# Antibody Fv mutants against an Elizabethkingia GIY-YIG domain-containing protein

The target is a GIY-YIG domain-containing protein from Elizabethkingia.

Target sequence (residues cited without a prefix): MKLVSGIYIFYCSVTKDVFIDASVIVRQKIKHHIRMLKAGAHSNKELQDLYNTYGAATIHFEIVDRSEEQFHAEKLKEIQEELKAKKL

Starting Fv (heavy chain H: and light chain L:, each numbered sequentially): VH: QVQLQQSGPRLVRPSQTLSLTCAISGDSRGSLSVAWSWIRQSPSRGLEWLGRTYYKSSWQNDYAVSVKSRITVNPDTSRNQFTLQLNSVTPEDTALYYCARSIHLIMSLREFPFHYWGQGTLVTVSS VL: QSALTQPASVSGSPGQSITISCTGTSSNIGGQDYVNWYQQHPDKAPKVLLYENKPATSGVSSRFSGSKSGNTASLTISGLQAEDQADYHCSSYASGNTVVFGGGTKLTVL

The predicted pose of the binder on its target:
């Protein structure tokens, strides 16, 4: 799997809630989040509750920025403000 | 930070094509799930969103009904810019034209704010 | 002939509160929880003011707030200040995956 560094989100199409994080291994992090949500064991309780309440089909993810680690803090702050996003 | 710099002619004759360019700087490498829009402003109509381009598996466009038959918005990723073409202009197309960027999440069915705007280009359509 | 209707002008004195309305239809504002609001000073591009009825960025004062009921959204500016004199624009998602704006409101601070 090709390594992708940047900013990614999870969002619920029903509630419009958005959750954001940065990683140097975005694709692996996304797979991990999906695995934990399916298992009912995700560390973000709010996201887990949305997944359980509205179903997997309502939870979407996207890579919203590709950038090297040195830019992650700046980009995360900017995009989090634009989206009114919660920390994942 | 992202900056949008506009260029293009300020005078266009009726029936010709209005063409404008918006150059993107500050972060050309990583902004996915964004849309690049053209918005114009006139005293009689105020702000009017014309259309957008965004990438989702391929480049996509959405256009305002009022201009849909005449408008094209194209990305130019090699030059980190996008363009507006508006065909068959009339004096009613005289306006201050802006390019703008927003987050675009197709599955959310909502408008995210235009946080970044170009400086504006006043285009006069007259003979 | 904007898709969203705003009053052409509103005025107020320093310290007062004022409200600017933005009315649409079921195909735009009526289908949304909020509208976006922009402030525009003379000779400048619009600047985003409100998103989700609240200041869109940390640089926007909490004196600005929004609300929506049915097809009508409102921008409220409390504690009016001289620098609030500007044009104000509302915008909404609209059917067909489009965006519509109001005609704009000129606020004068007397």
């Amino acid at each position: 799997m090709k390594l992708v560094s940047g900013i990614y989100i999870f969002y619920c199409s029903v509630t419009k809630d958005v959750f954001i994080d940065a990683s140097v291994i975005v694709r692996q992090k996304i797979k991990h989040h999906i695995r934990m949500l399916k298992a009912g064991a995700h560390s973000n309780k709010e996201l887990q509750d949305l997944y359980n309440t509205y179903g997997a089909a309502t939870i979407h993810f996207e890579i919203v920025d590709r950038s090297e680690e040195q830019f992650h803090a700046e980009k995360l702050k900017e995009i989090q403000e634009e989206l009114k996003a919660k920390k994942l | 930070q992202v900056q949008l710099q506009q260029s293009g002619p300020r005078l266009v004759r009726p029936s010709q094509t209005l063409s404008l360019t918006c150059a993107i700087s500050g972060d050309s490498r990583g902004s996915l799930s964004v849309a690049w829009s053209w918005i114009r402003q006139s005293p009689s109509r105020g702000l009017e969103w014309l259309g957008r381009t965004y990438y989702k598996s391929s480049w996509q466009n959405d256009y305002a009904v009022s201009v849909k038959s005449r408008i094209t918005v194209n990305p130019d990723t090699s030059r980190n810019q996008f363009t507006l073409q508006l065909n068959s202009v009339t004096p009613e197309d005289t306006a201050l034209y802006y390019c703008a960027r927003s987050i675009h999440l197709i599955m959310s069915l909502r408008e995210f704010p235009f946080h970044y705007w170009g400086q504006g280009t006043l285009v006069t359509v007259s003979s | 002939q904007s898709a969203l209707t705003q009053p052409a002008s509103v005025s107020g004195s320093p310290g007062q509160s004022i409200t600017i309305s933005c009315t649409g239809t079921s195909s735009n504002i009526g289908g949304q929880d909020y509208v976006n609001w922009y402030q525009q000073h003379p000779d400048k591009a619009p600047k985003v003011l409100l998103y989700e009825n609240k200041p869109a960025t940390s640089g926007v004062s909490s004196r600005f707030s929004g609300s929506k009921s049915g097809n009508t959204a409102s921008l409220t500016i409390s504690g009016l200040q001289a620098e609030d004199q500007a044009d104000y624009h509302c915008s909404s998602y609209a059917s067909g995956n489009t965006v519509v704006f109001g005609g704009g409101t000129k606020l004068t601070v007397l």

All structures and binding effects described here are computed predictions, and none has been measured.

## H:S33T

H:S33, in CDR-H1, hydrogen-bonds to E62 and rests against V64, both on a target strand. Threonine keeps the hydroxyl and adds a methyl group. The mutant is predicted to bind worse than the start, which remains the working design. The threonine cannot be placed with confidence, so the cause is uncertain, but the site may need a hydroxyl on a very compact side chain.

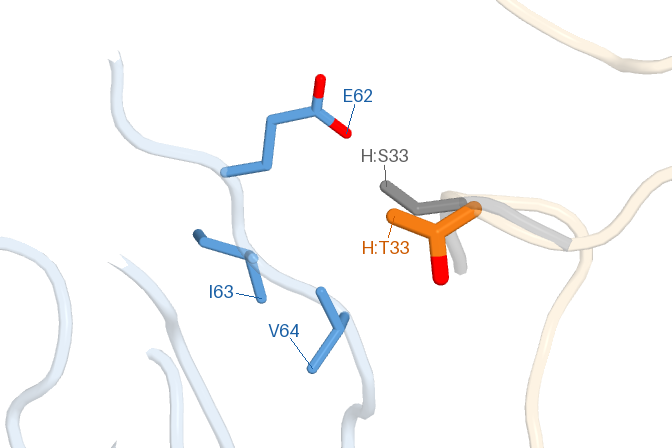
H:S33T beside E62, I63 and V64, with the old side chain in gray, the new one in orange and target residues in blue. Dashes in these pictures mark polar contacts in a single prediction; the description keeps to bonds found in a majority of the models.

## L:S58T

In CDR-L2, L:S58 makes a backbone hydrogen bond to the helix residue E81. Threonine leaves predicted affinity essentially unchanged and is not adopted. The same bond persists, as is reasonable for a contact made by the main chain.

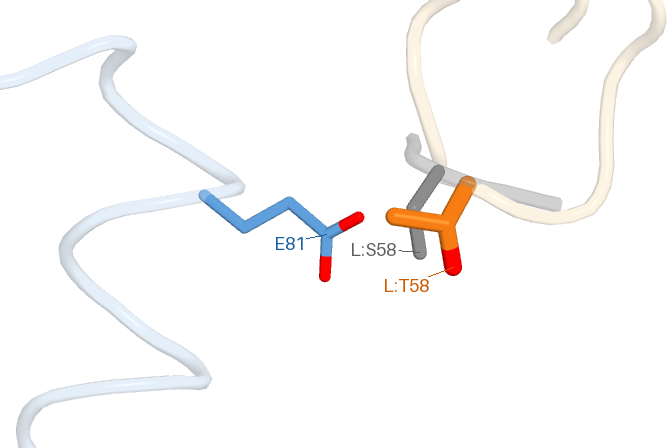
L:S58T shown with target residue E81.

## H:S108T

H:S108, in CDR-H3, only grazes Y11 and K16. With threonine the modelled interface improves, and this mutant becomes the working design. H:T108 packs against Y11, probably because the added methyl offers the aromatic ring more nonpolar surface. Elsewhere, H:L32 gains contact with D65, while H:L105 loses contact with Y11.

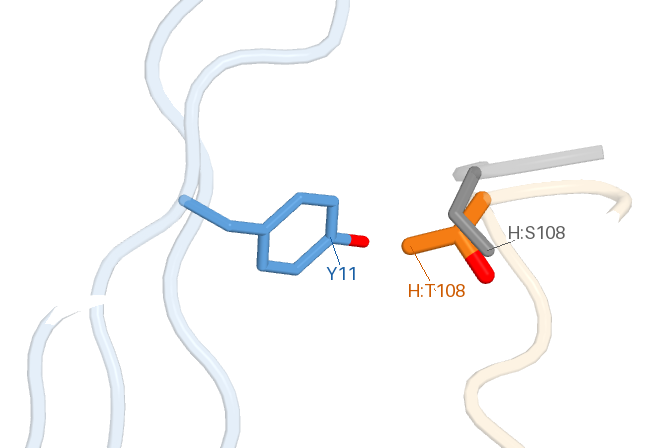
H:S108T next to target residue Y11.

## H:I103Y

H:I103, also in CDR-H3, lies against E82 and L83 on the target helix. Tyrosine is predicted to boost binding and joins H:S108T in the working design. H:Y103 keeps those contacts and also reaches I79, about a helical turn away, although the contact between H:L32 and D65 disappears. The likely benefit is that the larger ring covers more of the helix's hydrophobic face.

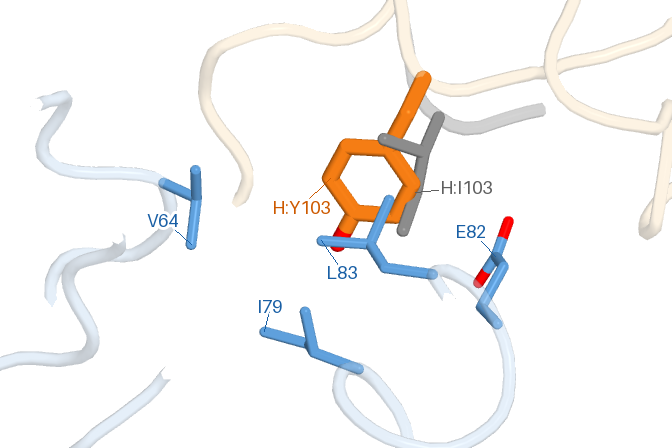
H:I103Y among target residues V64, I79, E82 and L83.

## H:I106L

H:I106 in CDR-H3 has no persistent contact with the target at this stage. Leucine, its differently branched isomer, ranks about level with the working design, so isoleucine stays. H:L106 brushes Y11 and E62, apparently too lightly to matter.

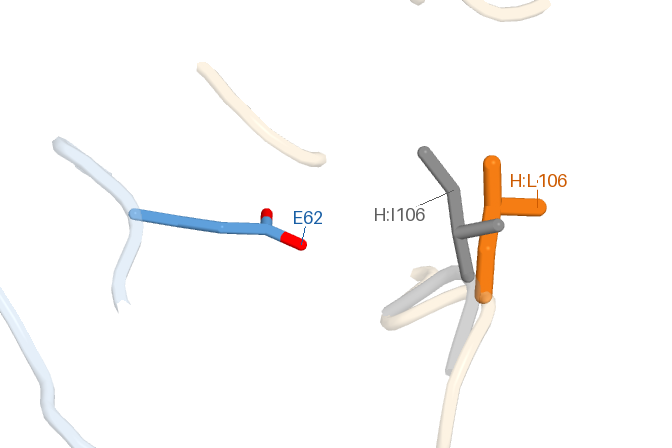
H:I106L shown with target residue E62.

## H:R110E

H:R110, in CDR-H3, hydrogen-bonds to the backbone of K16 and packs against that residue. Glutamate reverses the charge. Predicted affinity falls sharply, and the working design keeps arginine. H:E110 still touches K16, but the hydrogen bond is gone. Glutamate cannot replace arginine as a donor to a backbone carbonyl, which probably outweighs any attraction to the nearby lysine.

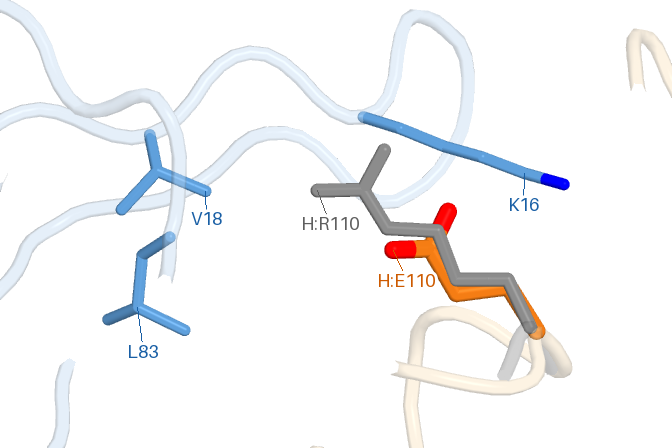
H:R110E with target residues K16, V18 and L83.

## H:L32T

H:L32 in CDR-H1 nestles against I63, V64 and R66, and its main chain hydrogen-bonds with that of V64. The smaller, more polar threonine is predicted to diminish binding and is set aside. H:T32 forms a hydrogen bond to the I63 backbone but loses both the packing and the bond to V64. Leucine's nonpolar bulk likely helps seat the loop against this strand, and the new polar contact seems a poor substitute.

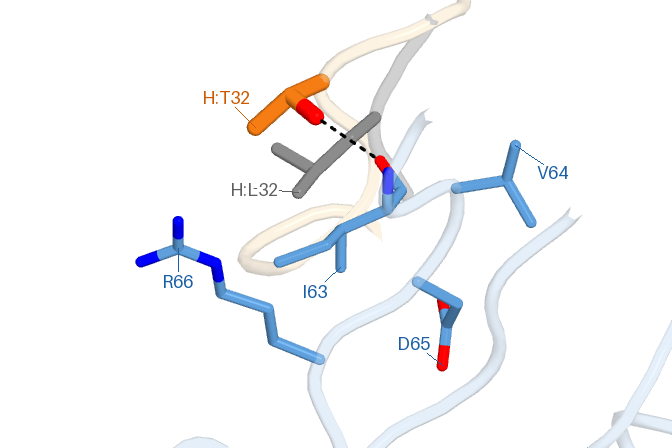
H:L32T alongside target residues I63, V64, D65 and R66.

## H:H104I

H:H104 sits in CDR-H3 and makes no stable target contact. The mutation exchanges its polar ring for a branched aliphatic side chain. The mutant ranks far higher, and H:H104I is carried forward with H:I103Y/H:S108T.

H:I104 itself only skims E62, and the larger changes are in its neighbours. H:I106 now packs against E62 and makes a backbone hydrogen bond to it, and H:M107 gains a backbone hydrogen bond to Y11. Packing is lost between H:L105 and I9 and between L:E52 and K84. The effect therefore looks indirect: isoleucine may favor a loop conformation that presents the backbone more effectively to the target strands.

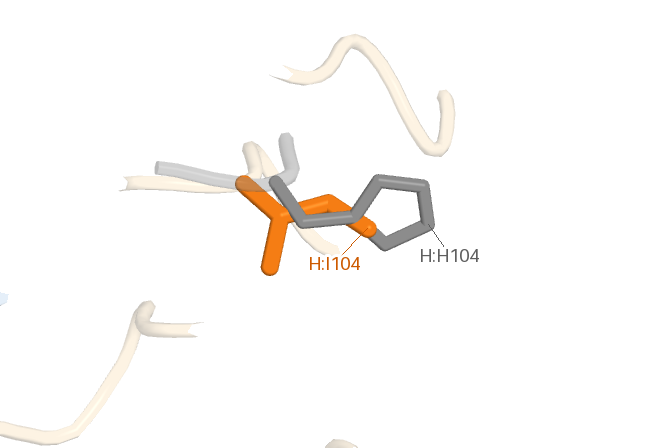
H:H104I, with no target residue near enough to be drawn.

## H:R110P

In the updated working design, H:R110 still lies against K16 and bonds to its backbone. With proline the modelled interface deteriorates severely, so arginine is retained. H:P110 has no lasting target contact. The salt bridge from L:D33 to K16 also disappears, as does the backbone hydrogen bond from H:D27 to K75.

New packing of H:L105 on I9, H:T108 on S13 and H:E111 on K16 does not compensate. Proline and glutamate both remove the bond to the K16 backbone, which suggests a shared cause, and proline may also distort the loop.

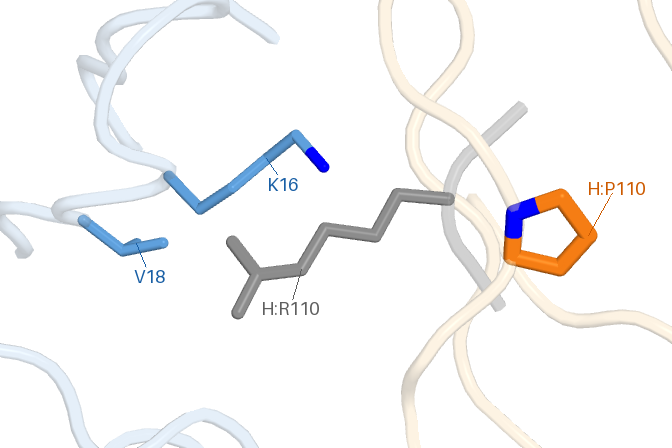
H:R110P near target residues K16 and V18.

## H:L105M

H:L105, in CDR-H3, is by now back in contact with Y11. The mutant with the longer, unbranched methionine ranks lower and is dropped. H:M105 touches both I9 and Y11, and H:D27 gains a salt bridge to K75, so the contacts do not explain the decline. Leucine's shape may simply fit better than a more flexible chain.

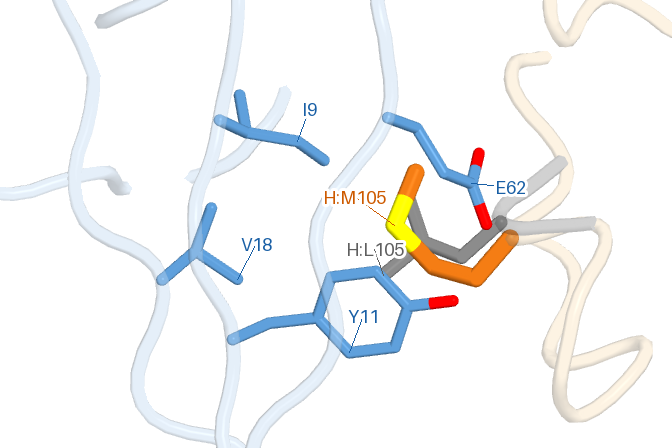
H:L105M with target residues I9, Y11, V18 and E62.

## H:L105V

Here the same leucine, resting on Y11, becomes the shorter, beta-branched valine. The mutant is predicted to bind much worse, and leucine stays. H:V105 still contacts Y11, but H:M107 loses its backbone hydrogen bond to that residue, and H:D27 loses its backbone bond and packing with K75. Together with the methionine result, this suggests that leucine's particular length and branching help position CDR-H3.

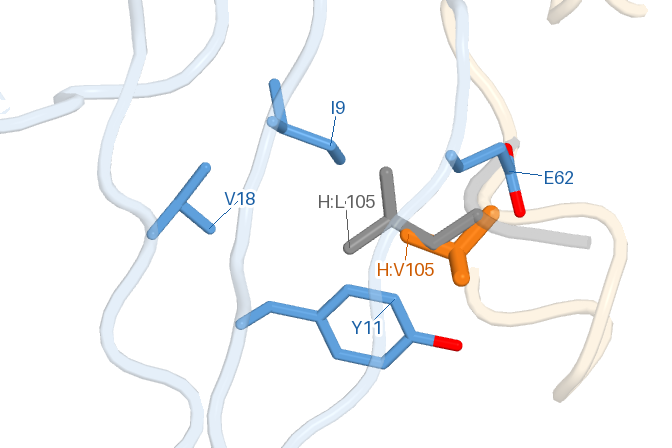
H:L105V with target residues I9, Y11, V18 and E62.

## H:S33G

Glycine removes the H:S33 side chain, which bonds to E62 and touches V64. Predicted affinity falls, and the working design is unchanged. H:G33 makes no consistent contact with the target. Since threonine also ranks lower, the site seems to favor serine's combination of a hydroxyl and small size.

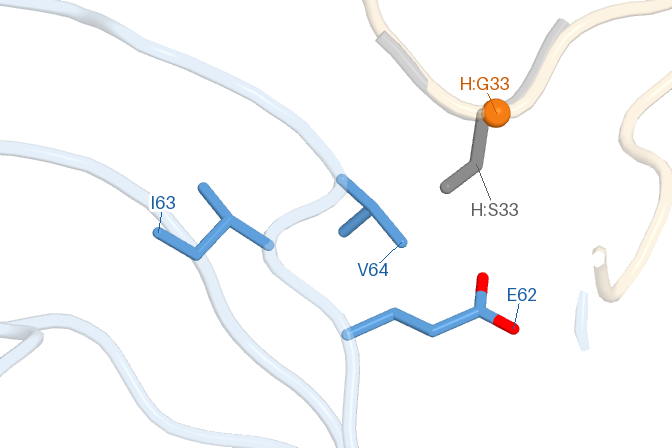
H:S33G beside target residues E62, I63 and V64.

## H:G30N

H:G30 in CDR-H1 shares a main-chain hydrogen bond with R66. Asparagine makes no appreciable difference to predicted binding and is not kept. H:N30 preserves that bond, adds a side-chain hydrogen bond to the R66 backbone and packs against R66. The cost of desolvating the amide, or of giving up a backbone geometry suited to glycine, may cancel these gains.

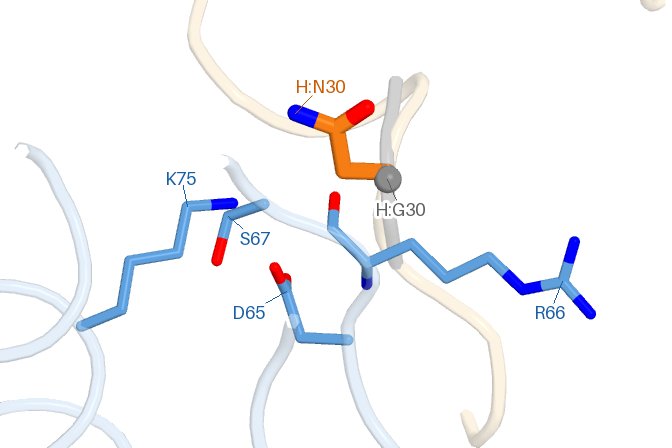
H:G30N among target residues D65, R66, S67 and K75.

## H:D27L

H:D27, in CDR-H1, touches K75 and makes a backbone hydrogen bond to it, while sitting near the like-charged E74. The leucine mutant ranks about the same, so aspartate remains. H:L27 packs against F71 and E74 instead. Elsewhere, H:R29 gains a backbone bond to K75, H:S33 a main-chain bond with V64, and H:R101 a salt bridge with E78. Relief of the repulsion and the new contacts may roughly balance the loss of aspartate's interactions with K75.

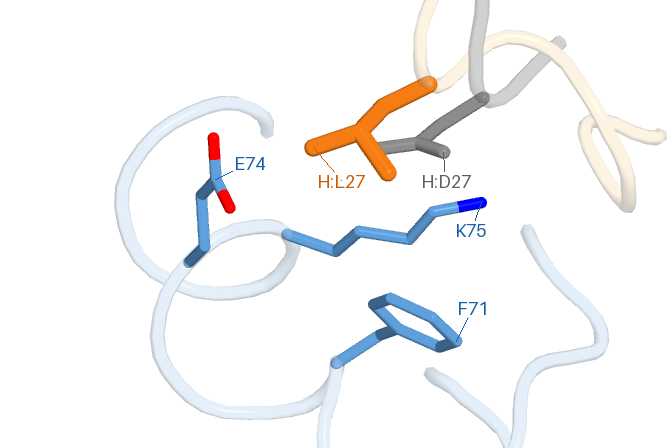
H:D27L near target residues F71, E74 and K75.

## L:Y51F

The framework residue L:Y51 leans on K84 in a target loop. Phenylalanine, which lacks the hydroxyl, leaves predicted affinity about level and is not adopted. L:F51 maintains the contact, suggesting that the ring provides the useful surface.

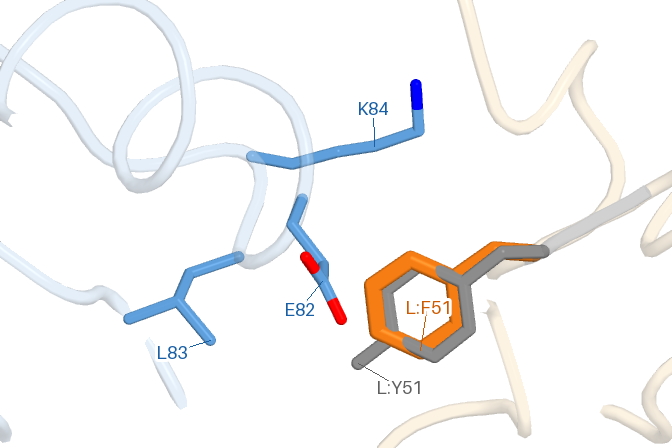
L:Y51F with target residues E82, L83 and K84.

## Final design: H:I103Y/H:H104I/H:S108T

The best design overall carries three CDR-H3 mutations. It ranks far higher than the start, and its interface is predicted with confidence.

Final sequence: VH: QVQLQQSGPRLVRPSQTLSLTCAISGDSRGSLSVAWSWIRQSPSRGLEWLGRTYYKSSWQNDYAVSVKSRITVNPDTSRNQFTLQLNSVTPEDTALYYCARSYILIMTLREFPFHYWGQGTLVTVSS VL: QSALTQPASVSGSPGQSITISCTGTSSNIGGQDYVNWYQQHPDKAPKVLLYENKPATSGVSSRFSGSKSGNTASLTISGLQAEDQADYHCSSYASGNTVVFGGGTKLTVL

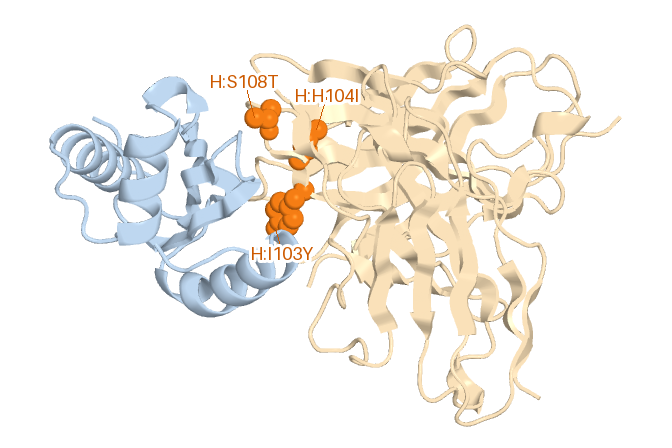
The whole final complex, with the target in pale blue, the binder in pale orange and the side chains of H:I103Y/H:H104I/H:S108T as orange spheres.

## What this target wants from a binder

The predictions favor close nonpolar packing combined with backbone hydrogen bonds along the target strands. In CDR-H1, that means leucine at H:32 against I63, V64 and R66, and a small hydroxyl-bearing serine at H:33 for E62. In CDR-H3, it means leucine at H:105 and threonine at H:108 against Y11, with arginine at H:110 donating to the K16 backbone. Isoleucine at H:104 brings the largest predicted gain, probably by helping H:I106 and H:M107 engage E62 and Y11.

On the helix, the models prefer tyrosine to isoleucine at H:103, where the ring spans I79, E82 and L83. The light chain adds an aromatic ring at L:51 against K84 and a backbone bond from L:58 to E81. These light-chain positions, like H:27, H:30 and H:106, tolerate the substitutions tried without benefiting from them.

The predictions argue against glutamate or proline at H:110, valine or methionine at H:105, threonine at H:32, and threonine or glycine at H:33. Extra contacts alone are an unreliable guide to predicted affinity, so each mutation is best judged together with its effect on the surrounding loop.